The target was calcineurin regulatory subunit B from Hexamitinae, the calcium-binding partner of the phosphatase calcineurin. Its sequence, which may cover just one domain, was: MGSKFSSVSFEQAISTLGPNNFTRQELKGLFDRFNQLSQGQQMLNKMKLLELPELQLNPLADRMIDMLVENSGMITFNSFVVALSPFSPTAPDEEKLSFVFKVYDKDNDGFINADELFGLLKQIVGYSINDVQLQMLVKGTITDADTDRDGKLNYEEFKASLQKCSDIRSKITVKF

The site was a long, largely hydrophobic surface built from several helices and their connecting loops, with charged and polar residues along the way. An 80-residue minibinder laid its first helix along this surface, while its second helix touched down near one end. It began as: KKDEDEEEDIKKFVKKFNKIFKRLMKIILDAVYYHLQEMIKDEEDDDDDDDKEERKERKKQIKEIAKALKKAIKEIEKEE

Folding the sequences together gives this model.
């Protein structure tokens, strides 16, 4: 098994998938895209994705691609499907919110601290806001949202913050 | 011909992925903007004059940050 580099049939690939939010037709499309990207291999190196021209201009591409990667540093069809599952039209709202939280929570400790928020915002805004102003923004955001005053945000504080903004469902939904 | 079809398929897939990225950036900035507006409201409700000049300068700084953030949000919307 580990020594084979032959392609796997679609039926074999989906028979071992974990829970996901995709229809069979959507899974076939994802399978075709995965095979194109991996050139028929069972694994995809994240550097292959980062080489795509349209991703090189996106400041969050690196962070979101890292969410696809298993501990081995490689992307399998299963990890590809599971990581994209929140974007499905049928994914529950809580799954979409959990995805957004994980983008903030870089060290995956269940909280968003000031350093994580600063780093994320800096990637998004670049030089539009200087670092002193950005630190003030970060401190103010956490202070305003942090109801238990521990200097960081847990999932419930984060969710309350986002519910004030907009329709997460429509914004974190893509049909593949 | 086959290579061109595969390149177009990958391009369409990547564009959908990038659409999520841009929407995610907007979600993040909108949430931060909301909290900044709440900070401005809190400064306006303070009727203690002990540090009036310092409070006025802080309010000005917060409003300048809000303008810069609103501009960044609009730039993301224009590219979508």
């Amino acid at each position: 098994m580990g020594s084979k580099f032959s392609s796997v049939s679609f039926e074999q690939a989906i028979s071992t998938l974990g829970p996901n939010n995709f229809t069979r037709q959507e899974l076939k499309g994802l399978f075709d895209r995965f095979n194109q990207l991996s050139q028929g291999q069972q694994m995809l190196n994240k550097m292959k994705l980062l080489e795509l021209p349209e991703l090189q201009l996106n400041p969050l591409a690196d962070r979101m691609i890292d969410m696809l990667v298993e501990n081995s540093g490689m992307i399998t069809f299963n990890s590809f499907v599971v990581a994209l599952s929140p974007f499905s039209p049928t994914a529950p709202d809580e799954e979409k919110l959990s995805f957004v939280f994980k983008v903030y929570d870089k060290d995956n400790d269940g909280f968003i601290n000031a350093d994580e928020l600063f780093g994320l915002l800096k990637q998004i805004v670049g030089y539009s806001i200087n670092d002193v102003q950005l630190q003030m923004l970060v401190k103010g955001t956490i202070t305003d949202a942090d109801t238990d005053r521990d200097g960081k945000l847990n999932y419930e504080e984060f969710k309350a913050s986002l519910q004030k903004c907009s329709d997460i469902r429509s914004k974190i939904t893509v049909k593949f | 011909k086959k290579d061109e079809d595969e390149e177009e398929d990958i391009k369409k897939f990547v564009k959908k992925f990038n659409k999520i990225f841009k929407r995610l950036m907007k979600i993040i900035l909108d949430a931060v903007y909301y909290h900044l507006q709440e900070m401005i409201k809190d400064e306006e409700d303070d009727d203690d004059d002990d540090d009036k000049e310092e409070r006025k300068e802080r309010k000005k700084q917060i409003k300048e940050i809000a303008k810069a953030l609103k501009k960044a949000i609009k730039e993301i919307e224009k590219e979508e």

Nothing here was measured: the structures and the binding outcomes were all predictions. Each mutant was made from the best design so far, which I will call the baseline, and was compared with it. Every replacement was in the binder.

We start with F13Y/L29M. This form of the binder was predicted to grip the target far less tightly. F13 had rested against the target's L30, R33, F80 and F176, and L29 against its I124 and V125. The mutant could not be placed on the target with confidence, so there were no new contacts to read. A hydroxyl among mostly nonpolar neighbours may have been costly, as may the longer methionine, but the two effects could not be separated. The starting design remained the baseline.

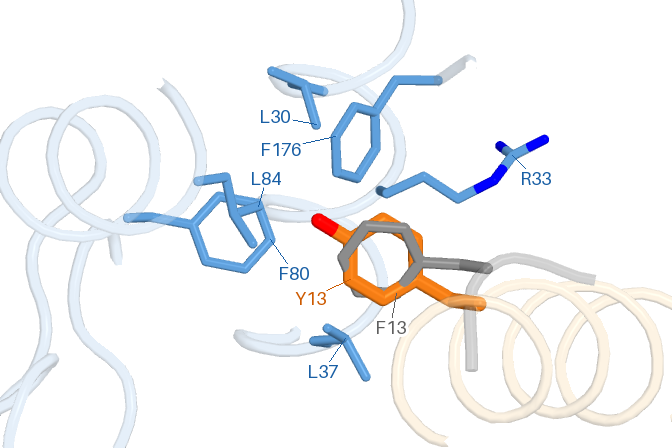
F13Y near target L30, R33, F80 and F176, with the old side chain gray, the new one orange and the target's residues blue. Only one of the repeated predictions is pictured each time, with dashes for its possible hydrogen bonds; a bond that most other predictions lack is treated as absent in the text.

With E6D/E38F, the binder appeared, in the model, to bind about as tightly as before. The shorter D6 kept its contact with the target's Q36 and added a hydrogen bond to it. F38 leaned on the target's D144, which E38 had only grazed. A carboxylate is a poor partner for an aromatic ring, which may have limited any gain, and the pair was not kept.

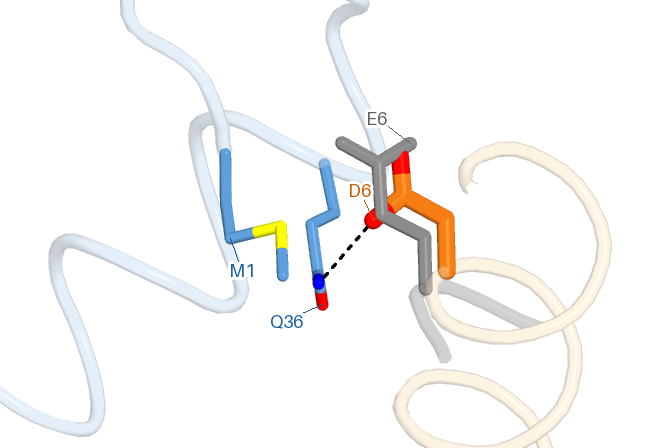
E6D beside target M1 and Q36.

Once the binder acquired L29V, the complex was expected to be about as stable as before. Leucine had lain against the target's I124 and V125, whereas valine hardly reached them. Meanwhile L69 and A72, on the binder's second helix, picked up V125, perhaps making up the difference. The baseline kept its leucine.

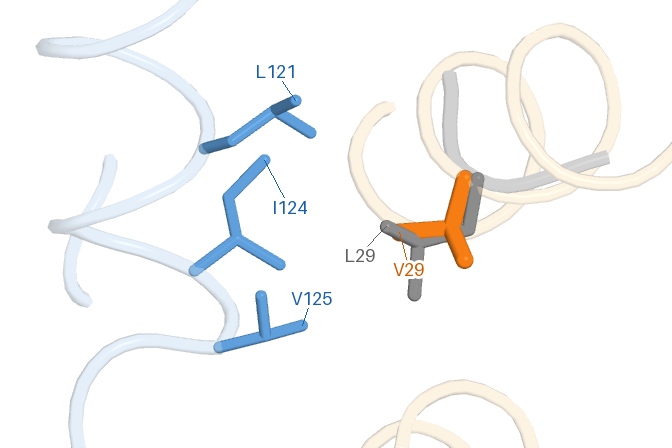
L29V near target L121, I124 and V125.

Introduced into the binder, L69A gave a predicted affinity that was compromised. L69 had reached from the second helix to the target's I129 and L137, and alanine made no lasting contact at all. The binder's L29 also lost target V125, and its F17 lost target F87. I take this to mean that the patch needed a hydrophobic side chain long enough to span the gap. The replacement was dropped.

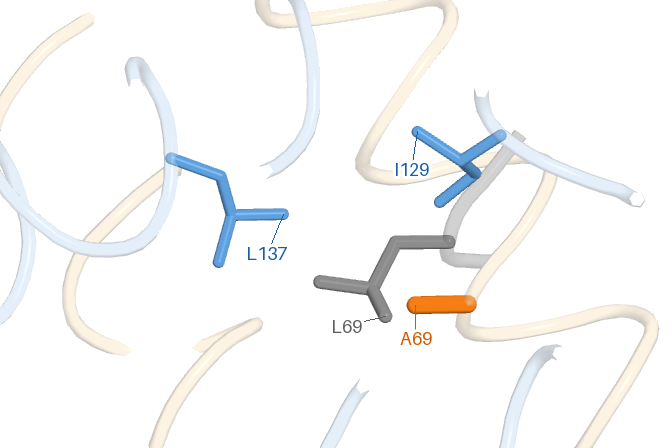
L69A opposite target I129 and L137.

The K22Y/L69I form was computed to grip the target more tightly. K22 had no steady partner, and tyrosine just brushed the target's L57 and N58. I69 met the same target residues as leucine had, I129 and L137. The binder's Y34 gained target C165, but that had also happened in mutants that did not improve. The contacts therefore left the gain largely unexplained, and neither replacement could be credited alone. Both went into the new baseline.

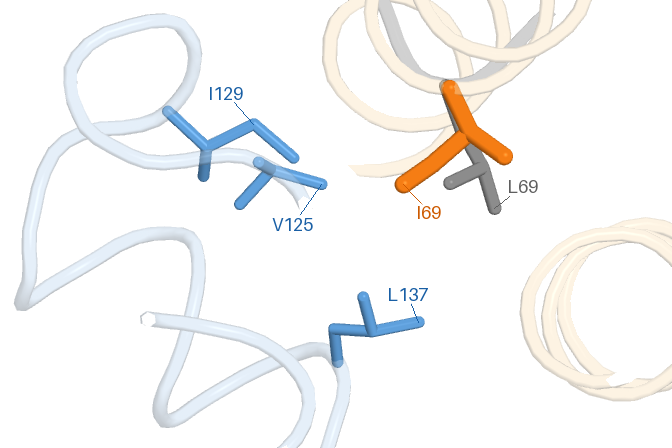
L69I near target V125, I129 and L137.

With I10A, the predicted binding appeared about as tight as the new baseline's. Isoleucine had sat against the target's Q36 and L37, which alanine only skimmed. The binder's D9 also lost its salt bridge to target R33 and its hydrogen bond to Q36, while its V14 gained target L52. This end of the helix seemed able to shed some contacts cheaply. I10 stayed.

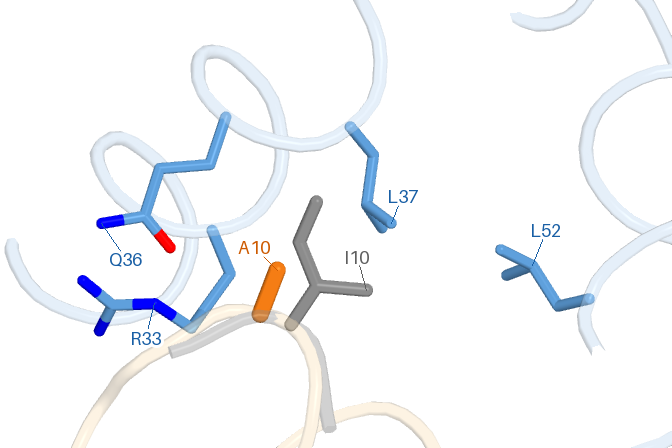
I10A near target R33, Q36, L37 and L52.

Given I27L, the modelled complex was about as stable as before. Both side chains nestled among the target's L162, I168 and I172, with leucine trading K171 for V100. That hydrophobic cluster apparently accepted either branching pattern, and the baseline was left alone.

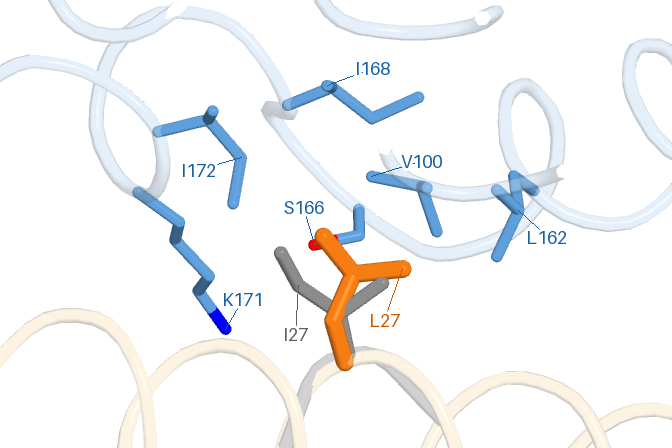
I27L among target V100, L162, I168, K171 and I172.

Putting D30S into the binder gave a computed affinity that was essentially conserved. Aspartate had formed a salt bridge with the target's K171, and serine gave that up for a faint touch on its C165 and S166. Salt bridges compete with water and often yield little net benefit, which may have been the case here. D30 was retained.

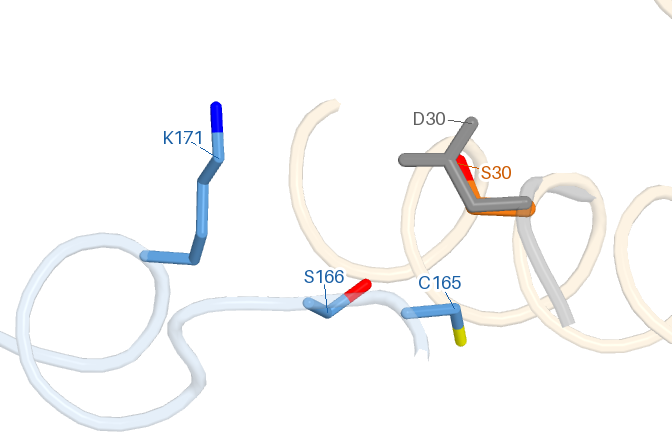
D30S near target C165, S166 and K171.

The F17Y/R23W form was predicted to hold the target less tightly. F17 had lain against the target's L84 and F87. Tyrosine kept L84, left F87 for M64 and hydrogen-bonded to the M64 backbone, while the binder's F13 lost target L30. W23 rested on the target's K171, as arginine had. The new hydrogen bond may not have repaid the cost of bringing a hydroxyl into nonpolar surroundings, though tryptophan could also have been responsible. Neither was carried forward.

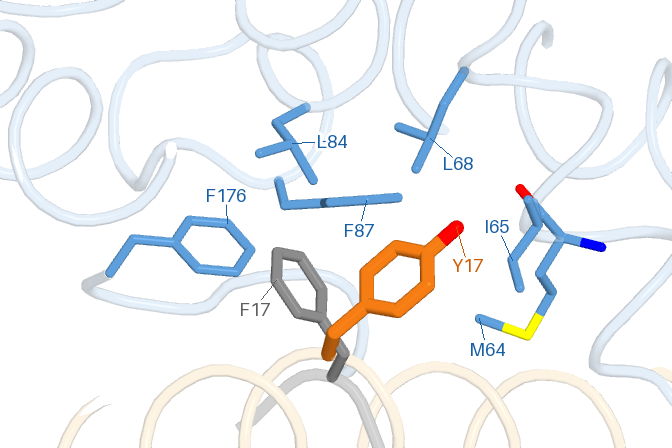
F17Y among target M64, L84, F87 and F176.

With F21L, the binder appeared to bind more tightly in the prediction. Phenylalanine had contacted the target's L55, N58, A61 and M64, and leucine kept all but L55. The binder's F17, a turn away, took over L55, and its F13 exchanged target L30 for L84. The smaller side chain plausibly let the neighbouring rings settle more comfortably. Since this replacement came alone, the gain was its own, and it joined K22Y/L69I in the baseline.

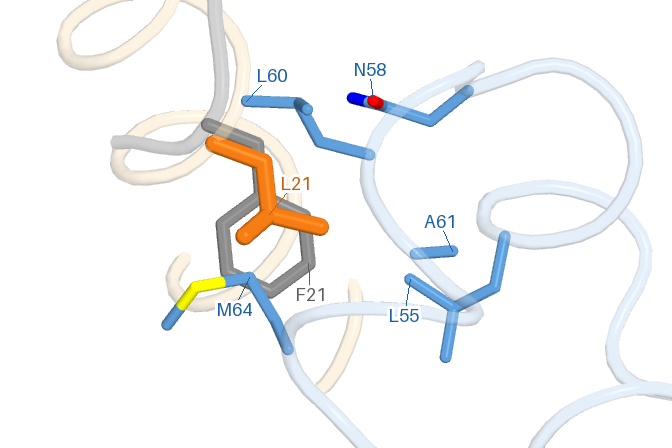
F21L near target L55, N58, A61 and M64.

When the binder acquired K2L/A31V, the complex was expected to be roughly as stable as that baseline. L2 reached the target's Q36, where lysine had made no steady contact. V31 pressed against its L162 and C165, which alanine had scarcely met. Elsewhere the binder gained some contacts and lost others, including that of I20 with target I172, so the changes may have cancelled. The pair was set aside.

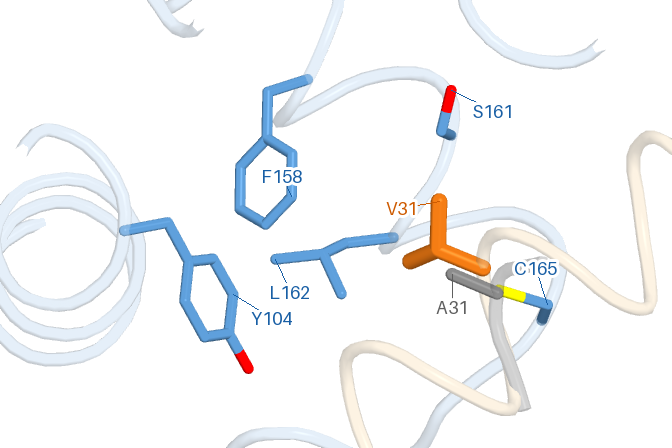
A31V near target Y104, L162 and C165.

Introduced together, V32E/R58M left the predicted affinity about where it was. E32 kept valine's contacts with the target's L121 and L137, and reached on to hydrogen-bond with its T141. M58 lay on the target's M136, as arginine had. A charge beside leucines is usually costly, but glutamate's nonpolar stem could cover them while its tip found a polar partner, which might explain the tolerance. The baseline did not change.

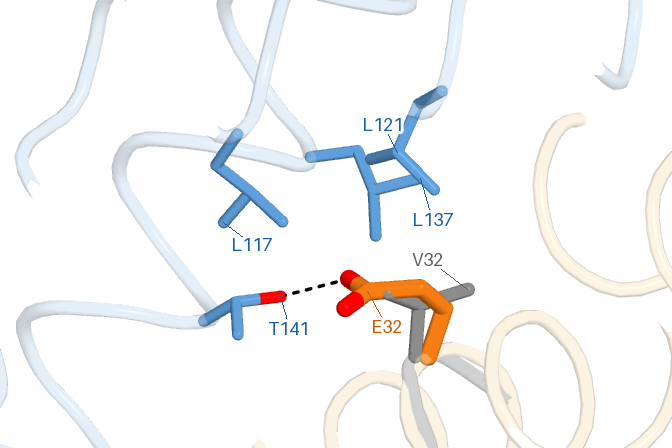
V32E near target L121, L137 and T141.

The D9P form was modelled as gripping the target about as tightly. Proline still touched the target's R33 but could not form aspartate's salt bridge, and the binder's I10 now touched R33 too. Proline usually strains a helix, though perhaps less so this near its start. As with I10A, the bridge seemed dispensable. D9 nevertheless stayed.

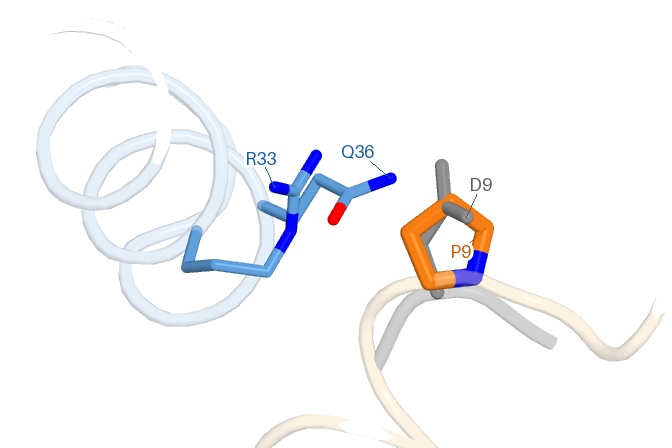
D9P beside target R33 and Q36.

With D9E/F13G, the computed binding appeared weaker. E9 preserved the salt bridge to the target's R33. Glycine, however, held on to nothing, where F13 had lain among the target's R33, F80, L84 and F176. Because position 9 had tolerated even proline, the likelier cause was losing the ring, perhaps compounded by glycine's tendency to loosen helices. That remained an inference, as F13G was not tried alone. The mutant was discarded.

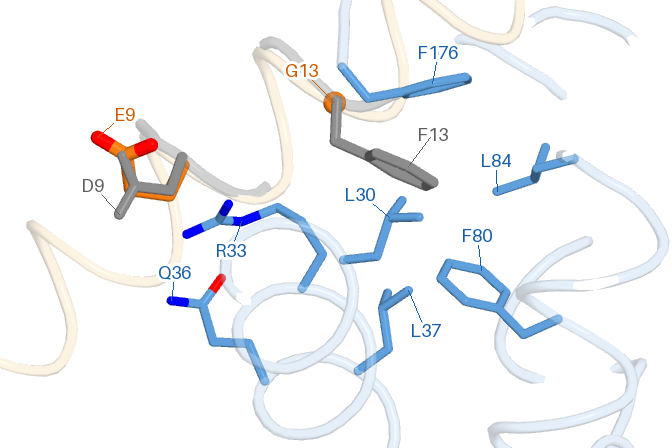
F13G and D9E near target R33, Q36, F80, L84 and F176.

On acquiring Y22F/A31L, the binder was expected to form a complex about as stable as before. In the baseline, Y22 rested on the target's N58, and phenylalanine touched it only lightly. L31 reached the target's F158, S161 and L162, a fuller engagement than alanine's, but the binder's F17 lost target L84. Extra bulk at position 31 again came with no net gain, and neither replacement was adopted.

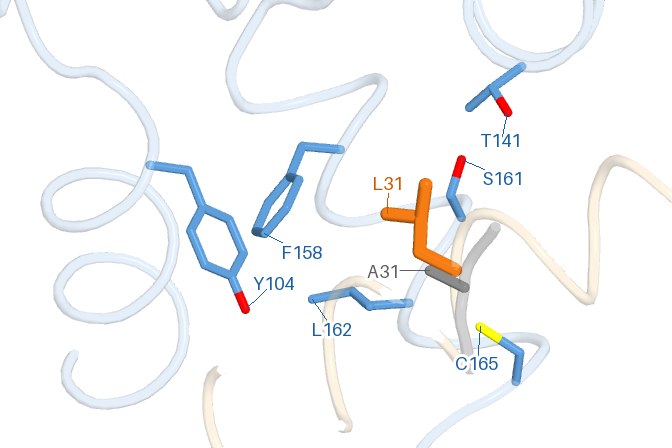
A31L near target F158, S161, L162 and C165.

Placed in the binder, V14F/A31G gave a predicted affinity that was largely unchanged. F14 kept valine's partners, the target's L52, E54 and L55, and extended to its L37 and L49. G31 just grazed the target's C165. The larger ring evidently fitted, and any benefit might have been offset by a glycine in mid-helix, but the pair could not show that. The baseline stood.

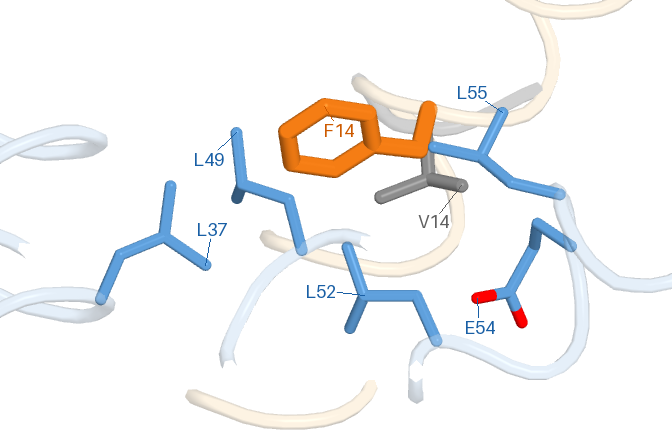
V14F among target L37, L49, L52, E54 and L55.

The best design overall thus carried F21L/K22Y/L69I. It was predicted to bind far better than the starting design, with a confidently modelled interface, and it read: KKDEDEEEDIKKFVKKFNKILYRLMKIILDAVYYHLQEMIKDEEDDDDDDDKEERKERKKQIKEIAKAIKKAIKEIEKEE

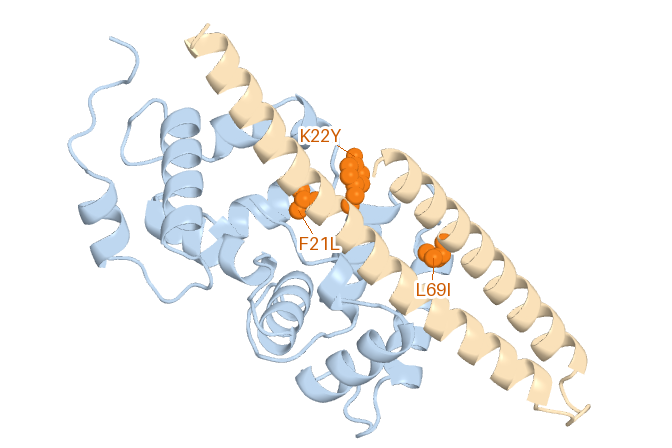
The whole final complex, with the target pale blue, the binder pale orange and the side chains that differ from the start shown as orange spheres.

So what did this target want? The predictions favored a long hydrophobic stripe on the binder's first helix. At one end were phenylalanines at 13 and 17, both against the target's L84, followed by leucine in preference to phenylalanine at 21, facing its A61 and M64. Position 27 took isoleucine or leucine. The binder's I20, L24, M25 and I28 filled out the stripe, and its N18 and H35 supplied hydrogen bonds, although none of these was varied. On the second helix, position 69 called for a sizeable aliphatic side chain against the target's I129 and L137. Isoleucine there was favored together with tyrosine at 22.

The predictions were forgiving about the salt bridges from binder positions 9 and 30, and about smaller side chains at 10 and 29. They did not reward mutants that added bulk at 14 or 31. They argued against trimming 69 to alanine, and for caution about removing the ring at 13 or adding a hydroxyl at 13 or 17, bearing in mind that each of those ring changes came with a second replacement.